# Reading the interface between a nanobody and a DsbA family protein

A phenylalanine on a helix of our target, a DsbA family protein, marks a site where hydrophobic side chains meet more polar loops. Our binder is a nanobody. Its modelled complexes, and every verdict on binding drawn from them, are computed rather than measured.

Target sequence: MNAPLTLVEYGDYQCPYCGAAYPEVKKVQKNLGPELRFVFRNFPLTNIHEHAMTAAETAEAAAVQQKFWPMHDFLYEHQAGLGDPNIALSYAKKLGLDTQKFEREIAQHTYQKRIKEDFMSGVKSGVNGTPTFYVNGVRHDGEAVAKALIEALGNSKQ

Starting nanobody: QVQLQESGGGLVQAGDSLRLSCAASGRTRGIFTMGWFRQAPGKEREFVAGIILTFGVTHYADFVKGRFTISRDNVKNTVYLQMNSLKPEDTAVYYCAAGYRLHGLDKPELYAYWGQGTQVTVSS

Predicted structure:
């Protein structure tokens, strides 16, 4: 689908500011509907967020089984519980994932190279913290709230 | 509020190896980068190596690439510089630095905290 607007978020599943931005992004998606393509890229700040890497790995393990967005949403909606792997595993079972594969890949750090690639793309793009948003490729320096993001997206229309 | 303590300097012969350590203490939360700089008498402080702590991503000055390795101990808040095949021209005071920025690892002005330095002397 060739959406005219693209919003990219570099985010950390354990970051409280990303947690606060999550419902705001949902409002943006509801407001703009099919005109918006939303892209999420991992930027785990592991030096201050103990469980951020494992959460990113959990989302990627679900992604290869075509369940990235349900797991992405779950991780933010249960941000306080990220230190308990049984919560994500229980949800993976509910999603119908191959849970043996899911658990093995997380334990073996199978997707850390992919997560590093996201992280380094963010560093090269000027990401200095989370969340950082790009509106049609231009970094959004305003507030991470729905009104500001919708205005920035509207101003960037081609 | 962050204190950096270098150790491991000393006098060695050309061709020898030496490992420098930099221990960070205090309010280290939010430190994303650490680096090593050196200063020989009469010269400006120059970048040696830097590390982005999140994935241990390293950067090296061209003149030391291949001989030196920067690394970290995730448990001890310590960064190391392994220096192999040392030359007399490596003689300098080596400084550890730490910062909040993920960019410009080779730019000393972007680091917030500095150690007092450790002397490395390489004789022929």
């Amino acid at each position: 689908m060739n959406a005219p607007l693209t919003l990219v978020e570099y985010g950390d599943y354990q970051c409280p500011y990303c947690g606060a931005a999550y419902p705001e992004v949902k409002k943006v998606q509801k407001n703009l509907g099919p005109e918006l393509r939303f892209v999420f890229r991992n930027f785990p700040l592991t030096n201050i967020h103990e469980h951020a890497m494992t959460a990113a790995e959990t989302a990627e393990a679900a992604a290869v089984q075509q369940k990235f967005w349900p797991m992405h949403d779950f991780l933010y909606e249960h941000q306080a519980g990220l230190g308990d792997p049984n919560i994500a595993l229980s949800y993976a079972k509910k999603l119908g994932l191959d849970t043996q594969k899911f658990e093995r890949e997380i334990a073996q750090h199978t997707y850390q190279k992919r997560i590093k690639e996201d992280f380094m793309s963010g560093v090269k793009s000027g990401v200095n913290g989370t969340p950082t948003f790009y509106v049609n490729g231009v970094r959004h320096d305003g507030e991470a709230v729905a009104k500001a993001l919708i205005e920035a997206l509207g101003n960037s229309k081609q | 509020q962050v204190q950096l303590q270098e150790s491991g300097g000393g006098l060695v012969q050309a061709g020898d190896s030496l490992r420098l350590s930099c221990a960070a203490s205090g309010r280290t939360r939010g430190i994303f980068t650490m680096g090593w700089f050196r200063q020989a008498p009469g010269k400006e402080r120059e970048f040696v190596a830097g590390i982005i702590l999140t994935f241990g991503v390293t950067h090296y000055a061209d003149f030391v690439k291949g001989r030196f390795t920067i690394s970290r101990d995730n448990v001890k808040n310590t960064v190391y510089l392994q220096m192999n095949s040392l030359k007399p021209e490596d003689t300098a005071v080596y400084y550890c630095a730490a910062g909040y920025r993920l960019h410009g690892l080779d730019k000393p002005e972007l680091y917030a905290y500095w150690g007092q330095g450790t002397q490395v002397t390489v004789s022929s």

Numbering runs sequentially along each chain, with no antibody scheme, which makes that target phenylalanine F119. Each variant is built on and compared with the best design so far, the current lead.

## CDR1 and CDR2

Binder L53, in CDR2, only grazes target N47. Should L53->M bind worse than the starting design? No, it is predicted to bind about as well. Methionine also just brushes N47, suggesting a peripheral position, and we keep leucine.

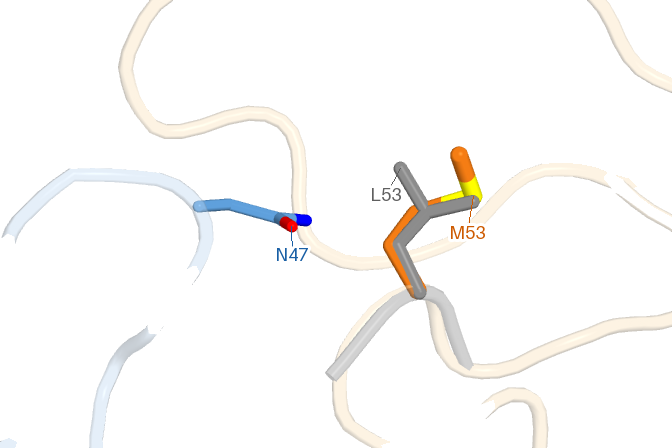
L53->M beside target N47, with the old side chain gray, the new one orange and the target blue. Only one of the repeated predictions is pictured each time, with dashes for its possible hydrogen bonds; some don't hold up in repeat predictions, and the text doesn't count them.

Binder F55 nestles among target P44, M53, I115, K116 and F119. What does F55->A do to affinity? Predicted affinity decreases. The variant cannot be placed reliably, but a methyl group probably leaves much of the ring's space empty.

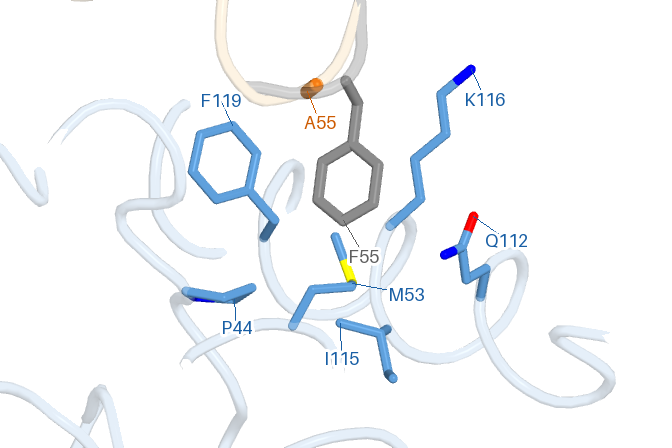
F55->A laid onto the lead's pose, among target P44, M53, I115, K116 and F119.

In CDR1, binder F32 rests against target L45 and N47. Does F32->E improve or worsen binding? It worsens predicted binding. No dependable pose emerges, though a charged carboxylate would plausibly make a poor neighbour for leucine.

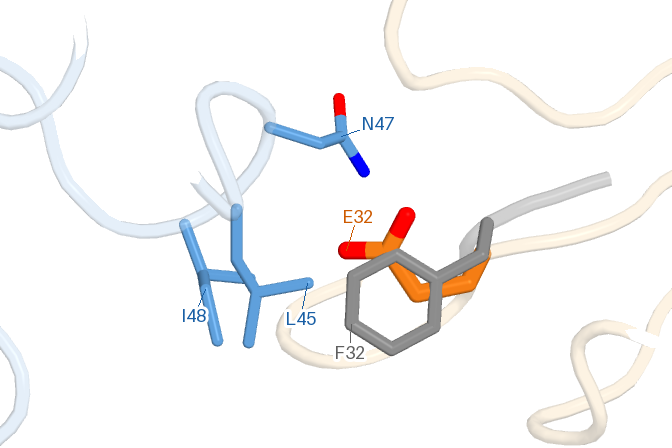
F32->E near target L45, N47 and I48.

Next door, binder I31 hydrogen-bonds to target N47 through its backbone. Should I31->N bind worse than the current lead? Yes, it is expected to. Its placement is uncertain, so contacts offer no explanation. Since asparagine has the same backbone, the side chain may matter indirectly, perhaps by shaping CDR1.

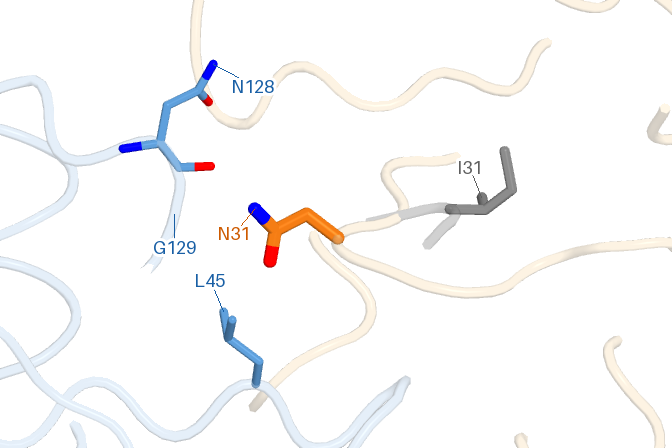
I31->N laid onto the lead's pose, with target L45, N128 and G129.

## CDR3 and its neighbouring loops

While binder F55 meets the helical patch, L102 in CDR3 touches target F43 and N128, and its backbone hydrogen-bonds to N128. How does F55->Y/L102->A affect affinity? Computed affinity falls, and no trustworthy pose results. Burying a hydroxyl could be costly, as could shortening the leucine, but this variant cannot separate the two.

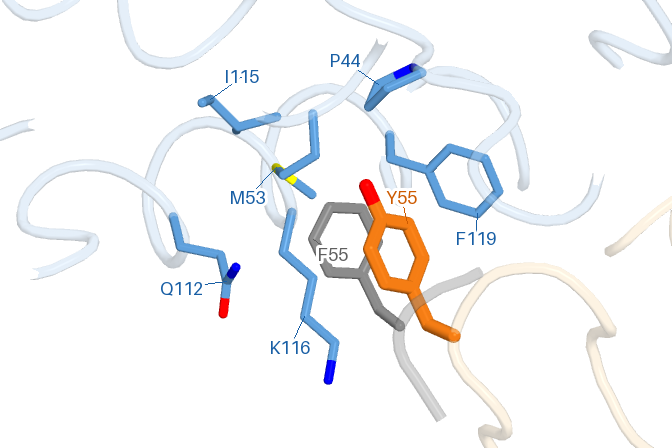
The F55->Y edit among target P44, M53, I115, K116 and F119.

Binder H103 lies against target V123 and G126 and hydrogen-bonds to the backbone of V127. Does H103->F help or hurt? Neither; the prediction looks neutral. Phenylalanine leans on target N128 instead, possibly offsetting the lost contacts. Histidine stays in the lead.

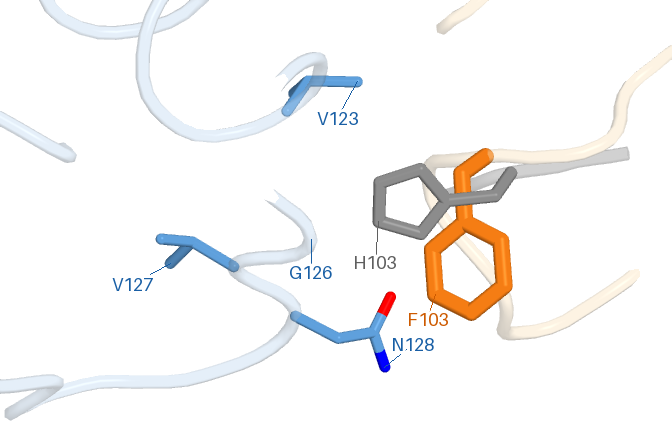
H103->F beside target V123, G126, V127 and N128.

Return to binder F55, between target P44, M53 and the F119 helix. Should F55->L, which keeps a hydrophobic side chain, bind worse? Yes, modelled binding is weaker, with no convincing pose. Taken with alanine, this suggests that the patch favors the ring's size and flat shape.

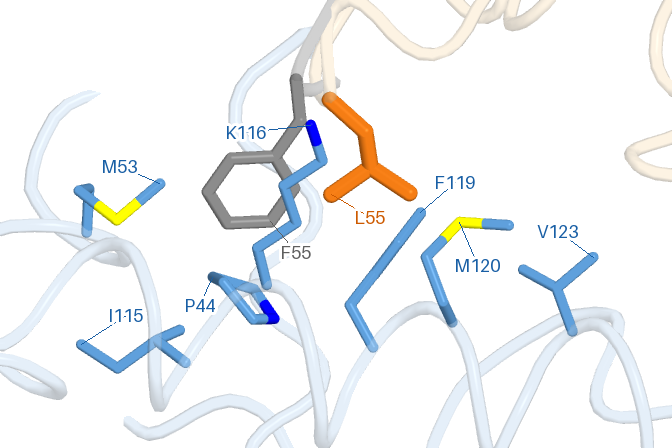
F55->L laid onto the lead's pose, with target residues including P44, M53, I115 and F119.

Binder I31, remember, holds target N47 through its backbone. What effect does I31->V have? None is discernible in predicted affinity, so the lead stands. Valine preserves the hydrogen bond. The contrast with asparagine suggests that a branched, nonpolar side chain supports this loop.

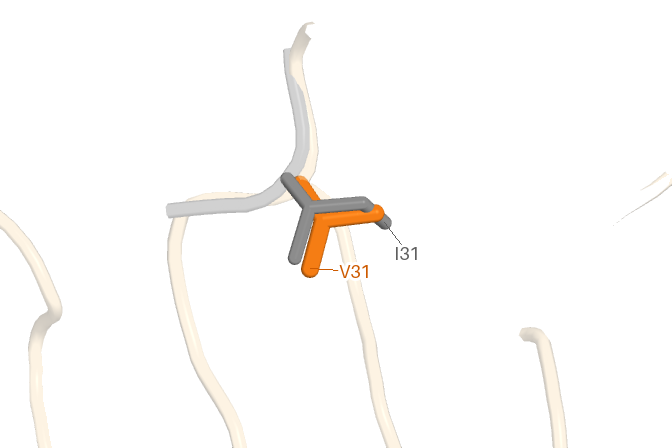
I31->V, with no target residue near enough to be drawn.

Now revisit binder H103, with its contacts to target V123, G126 and V127. Does H103->N improve or worsen binding? It improves predicted binding, and this variant becomes the current lead. Asparagine only skims V123, G126, V127 and N128, so the contacts do not explain the gain. Perhaps a small polar group fits more easily here than either ring.

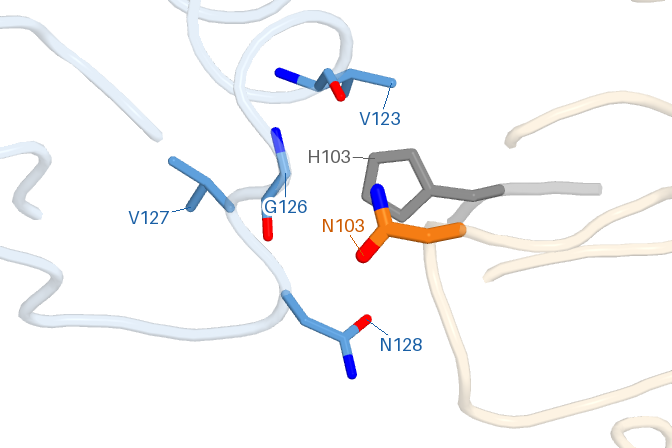
H103->N beside target V123, G126, V127 and N128.

## Around the F119 helix

Binder T54 touches target F119. Should T54->I bind worse than the current lead? No, it is predicted to bind better, and we carry it forward. Isoleucine keeps F119 and reaches target L45 too. Trading a hydroxyl for more hydrocarbon probably helps bridge these hydrophobic residues.

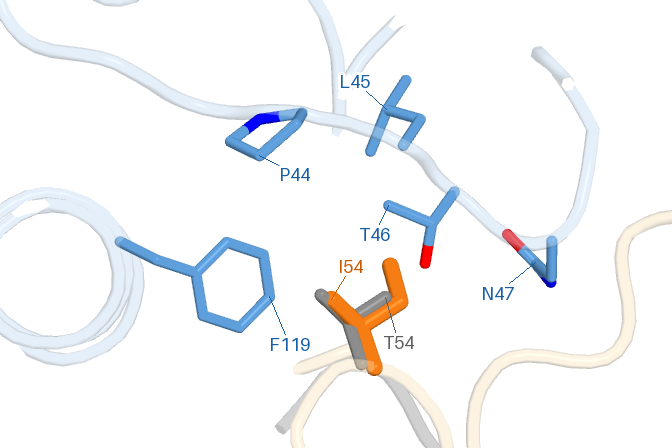
T54->I among target P44, L45, T46, N47 and F119.

Binder G56 has no consistent target contact, while V57 sits against target M120. What does G56->D/V57->P do to affinity? Computed affinity increases, and both edits join the lead. Proline still meets M120, and aspartate finds no regular partner. The pair may stiffen CDR2 in a useful shape, but neither edit can take the credit alone.

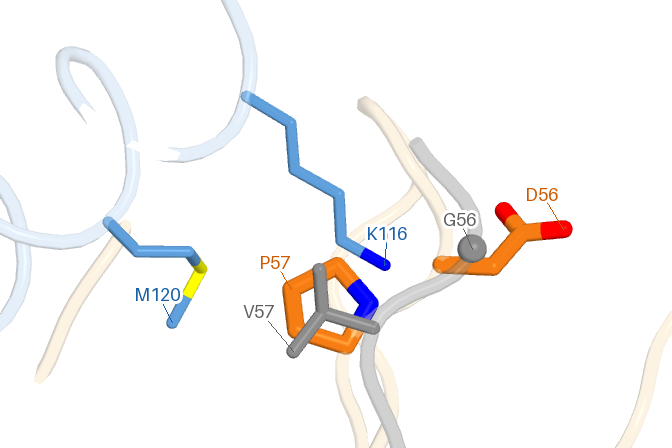
G56->D/V57->P near target K116 and M120.

Binder L102 contacts target F43 and N128, with a backbone hydrogen bond to the latter. Is L102->V better or worse for binding? Worse, by prediction, so leucine stays. Valine touches F43, N128 and now F119, but loses the hydrogen bond. Binder N103 gains contact with N128 and a bond to the target's V123 backbone, apparently too little to compensate.

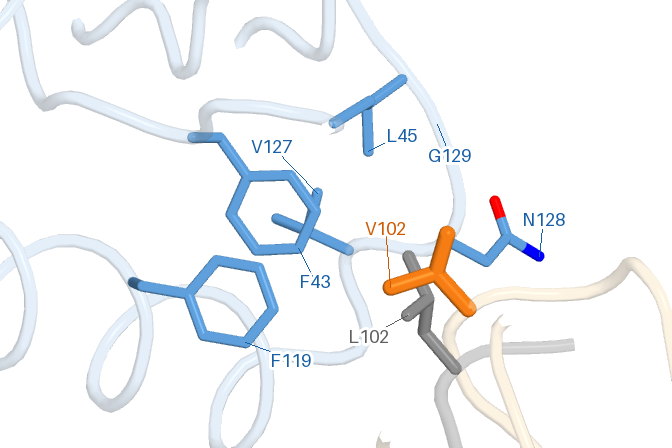
L102->V with target residues including F43, F119 and N128.

Binder I52 spans target F119 and V123. Should I52->V bind worse? Yes, weaker binding is expected, and we keep isoleucine. Valine retains F119 but loses V123, so the extra carbon probably supplies useful reach along the helix.

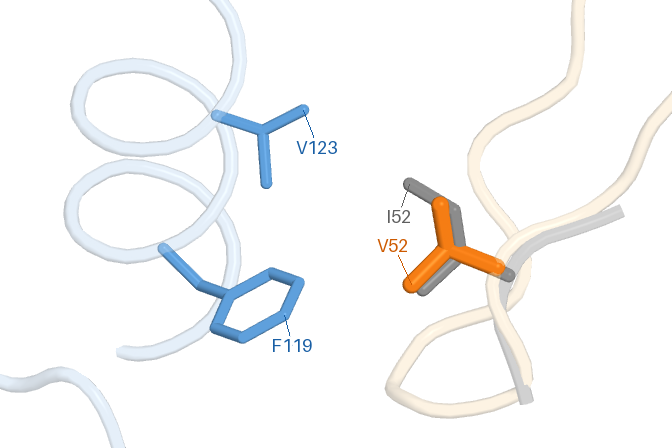
I52->V against target F119 and V123.

In the current lead, binder I54 touches target L45, N47 and F119. How does I54->T affect affinity? Predicted affinity drops sharply, and isoleucine remains. Threonine keeps F119 and hydrogen-bonds to target T46, which seemingly cannot replace the contacts with L45 and N47. The loss is more pronounced than the earlier gain, perhaps because the neighbouring loop residues have since changed.

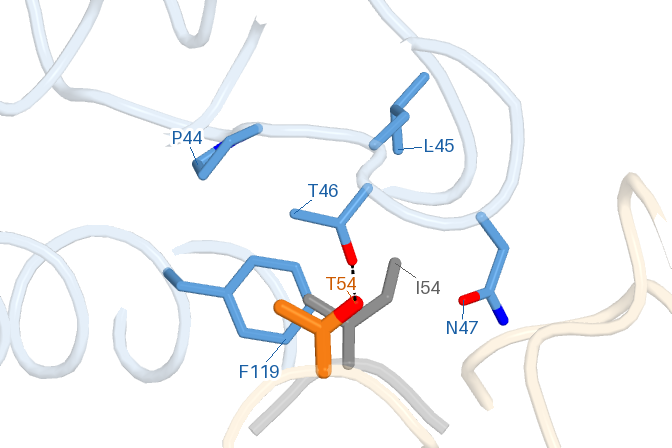
I54->T among target P44, L45, T46, N47 and F119.

Over in CDR3, binder R101 rests on target N128. Does R101->N improve or worsen binding? Neither; it is modelled as neutral, and the lead keeps arginine. Asparagine hydrogen-bonds to N128, while binder N103 shifts a bond from the target's V127 backbone to that of V123 and settles against G126. These exchanges may roughly cancel.

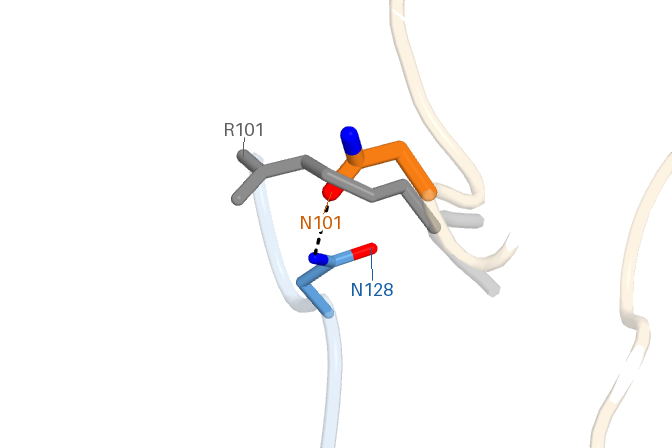
R101->N beside target N128.

## The whole interface

The best design overall carries T54->I/G56->D/V57->P/H103->N. It is predicted to bind far better than the start, although its modelled interface is only moderately certain.

Final nanobody: QVQLQESGGGLVQAGDSLRLSCAASGRTRGIFTMGWFRQAPGKEREFVAGIILIFDPTHYADFVKGRFTISRDNVKNTVYLQMNSLKPEDTAVYYCAAGYRLNGLDKPELYAYWGQGTQVTVSS

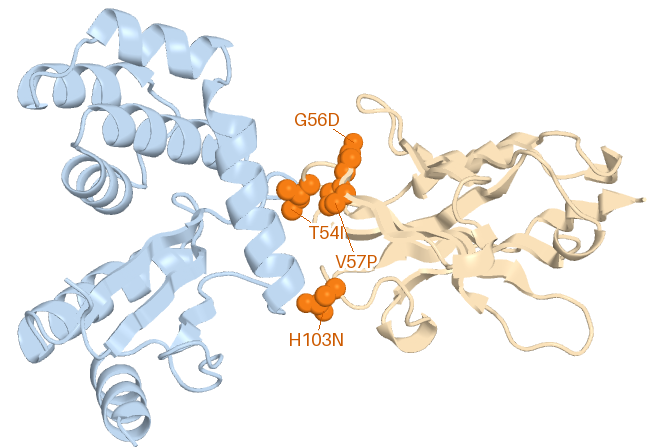
The final complex, target pale blue and binder pale orange, with the side chains from T54->I/G56->D/V57->P/H103->N as orange spheres.

So what does this target want? The predictions favor well-fitted hydrophobic side chains around target F119: phenylalanine at binder position 55, isoleucine at 52 to reach target V123, and isoleucine at 54 to reach target L45. Binder D56 and P57 are favored as a pair, with proline against target M120.

Facing the target's N47 loop, they favor keeping binder F32 and either isoleucine or valine at 31. Facing its N128 loop, they favor binder L102, with its backbone hydrogen bond, and the small, polar N103, which in the final model bonds to the backbones of target G126 and V127. Binder positions 53 and 101 tolerate the replacements tried.

The predictions argue against shrinking binder residues 52, 55 or 102, and against asparagine at 31, glutamate at 32 or threonine at 54, even when that threonine offers a new hydrogen bond.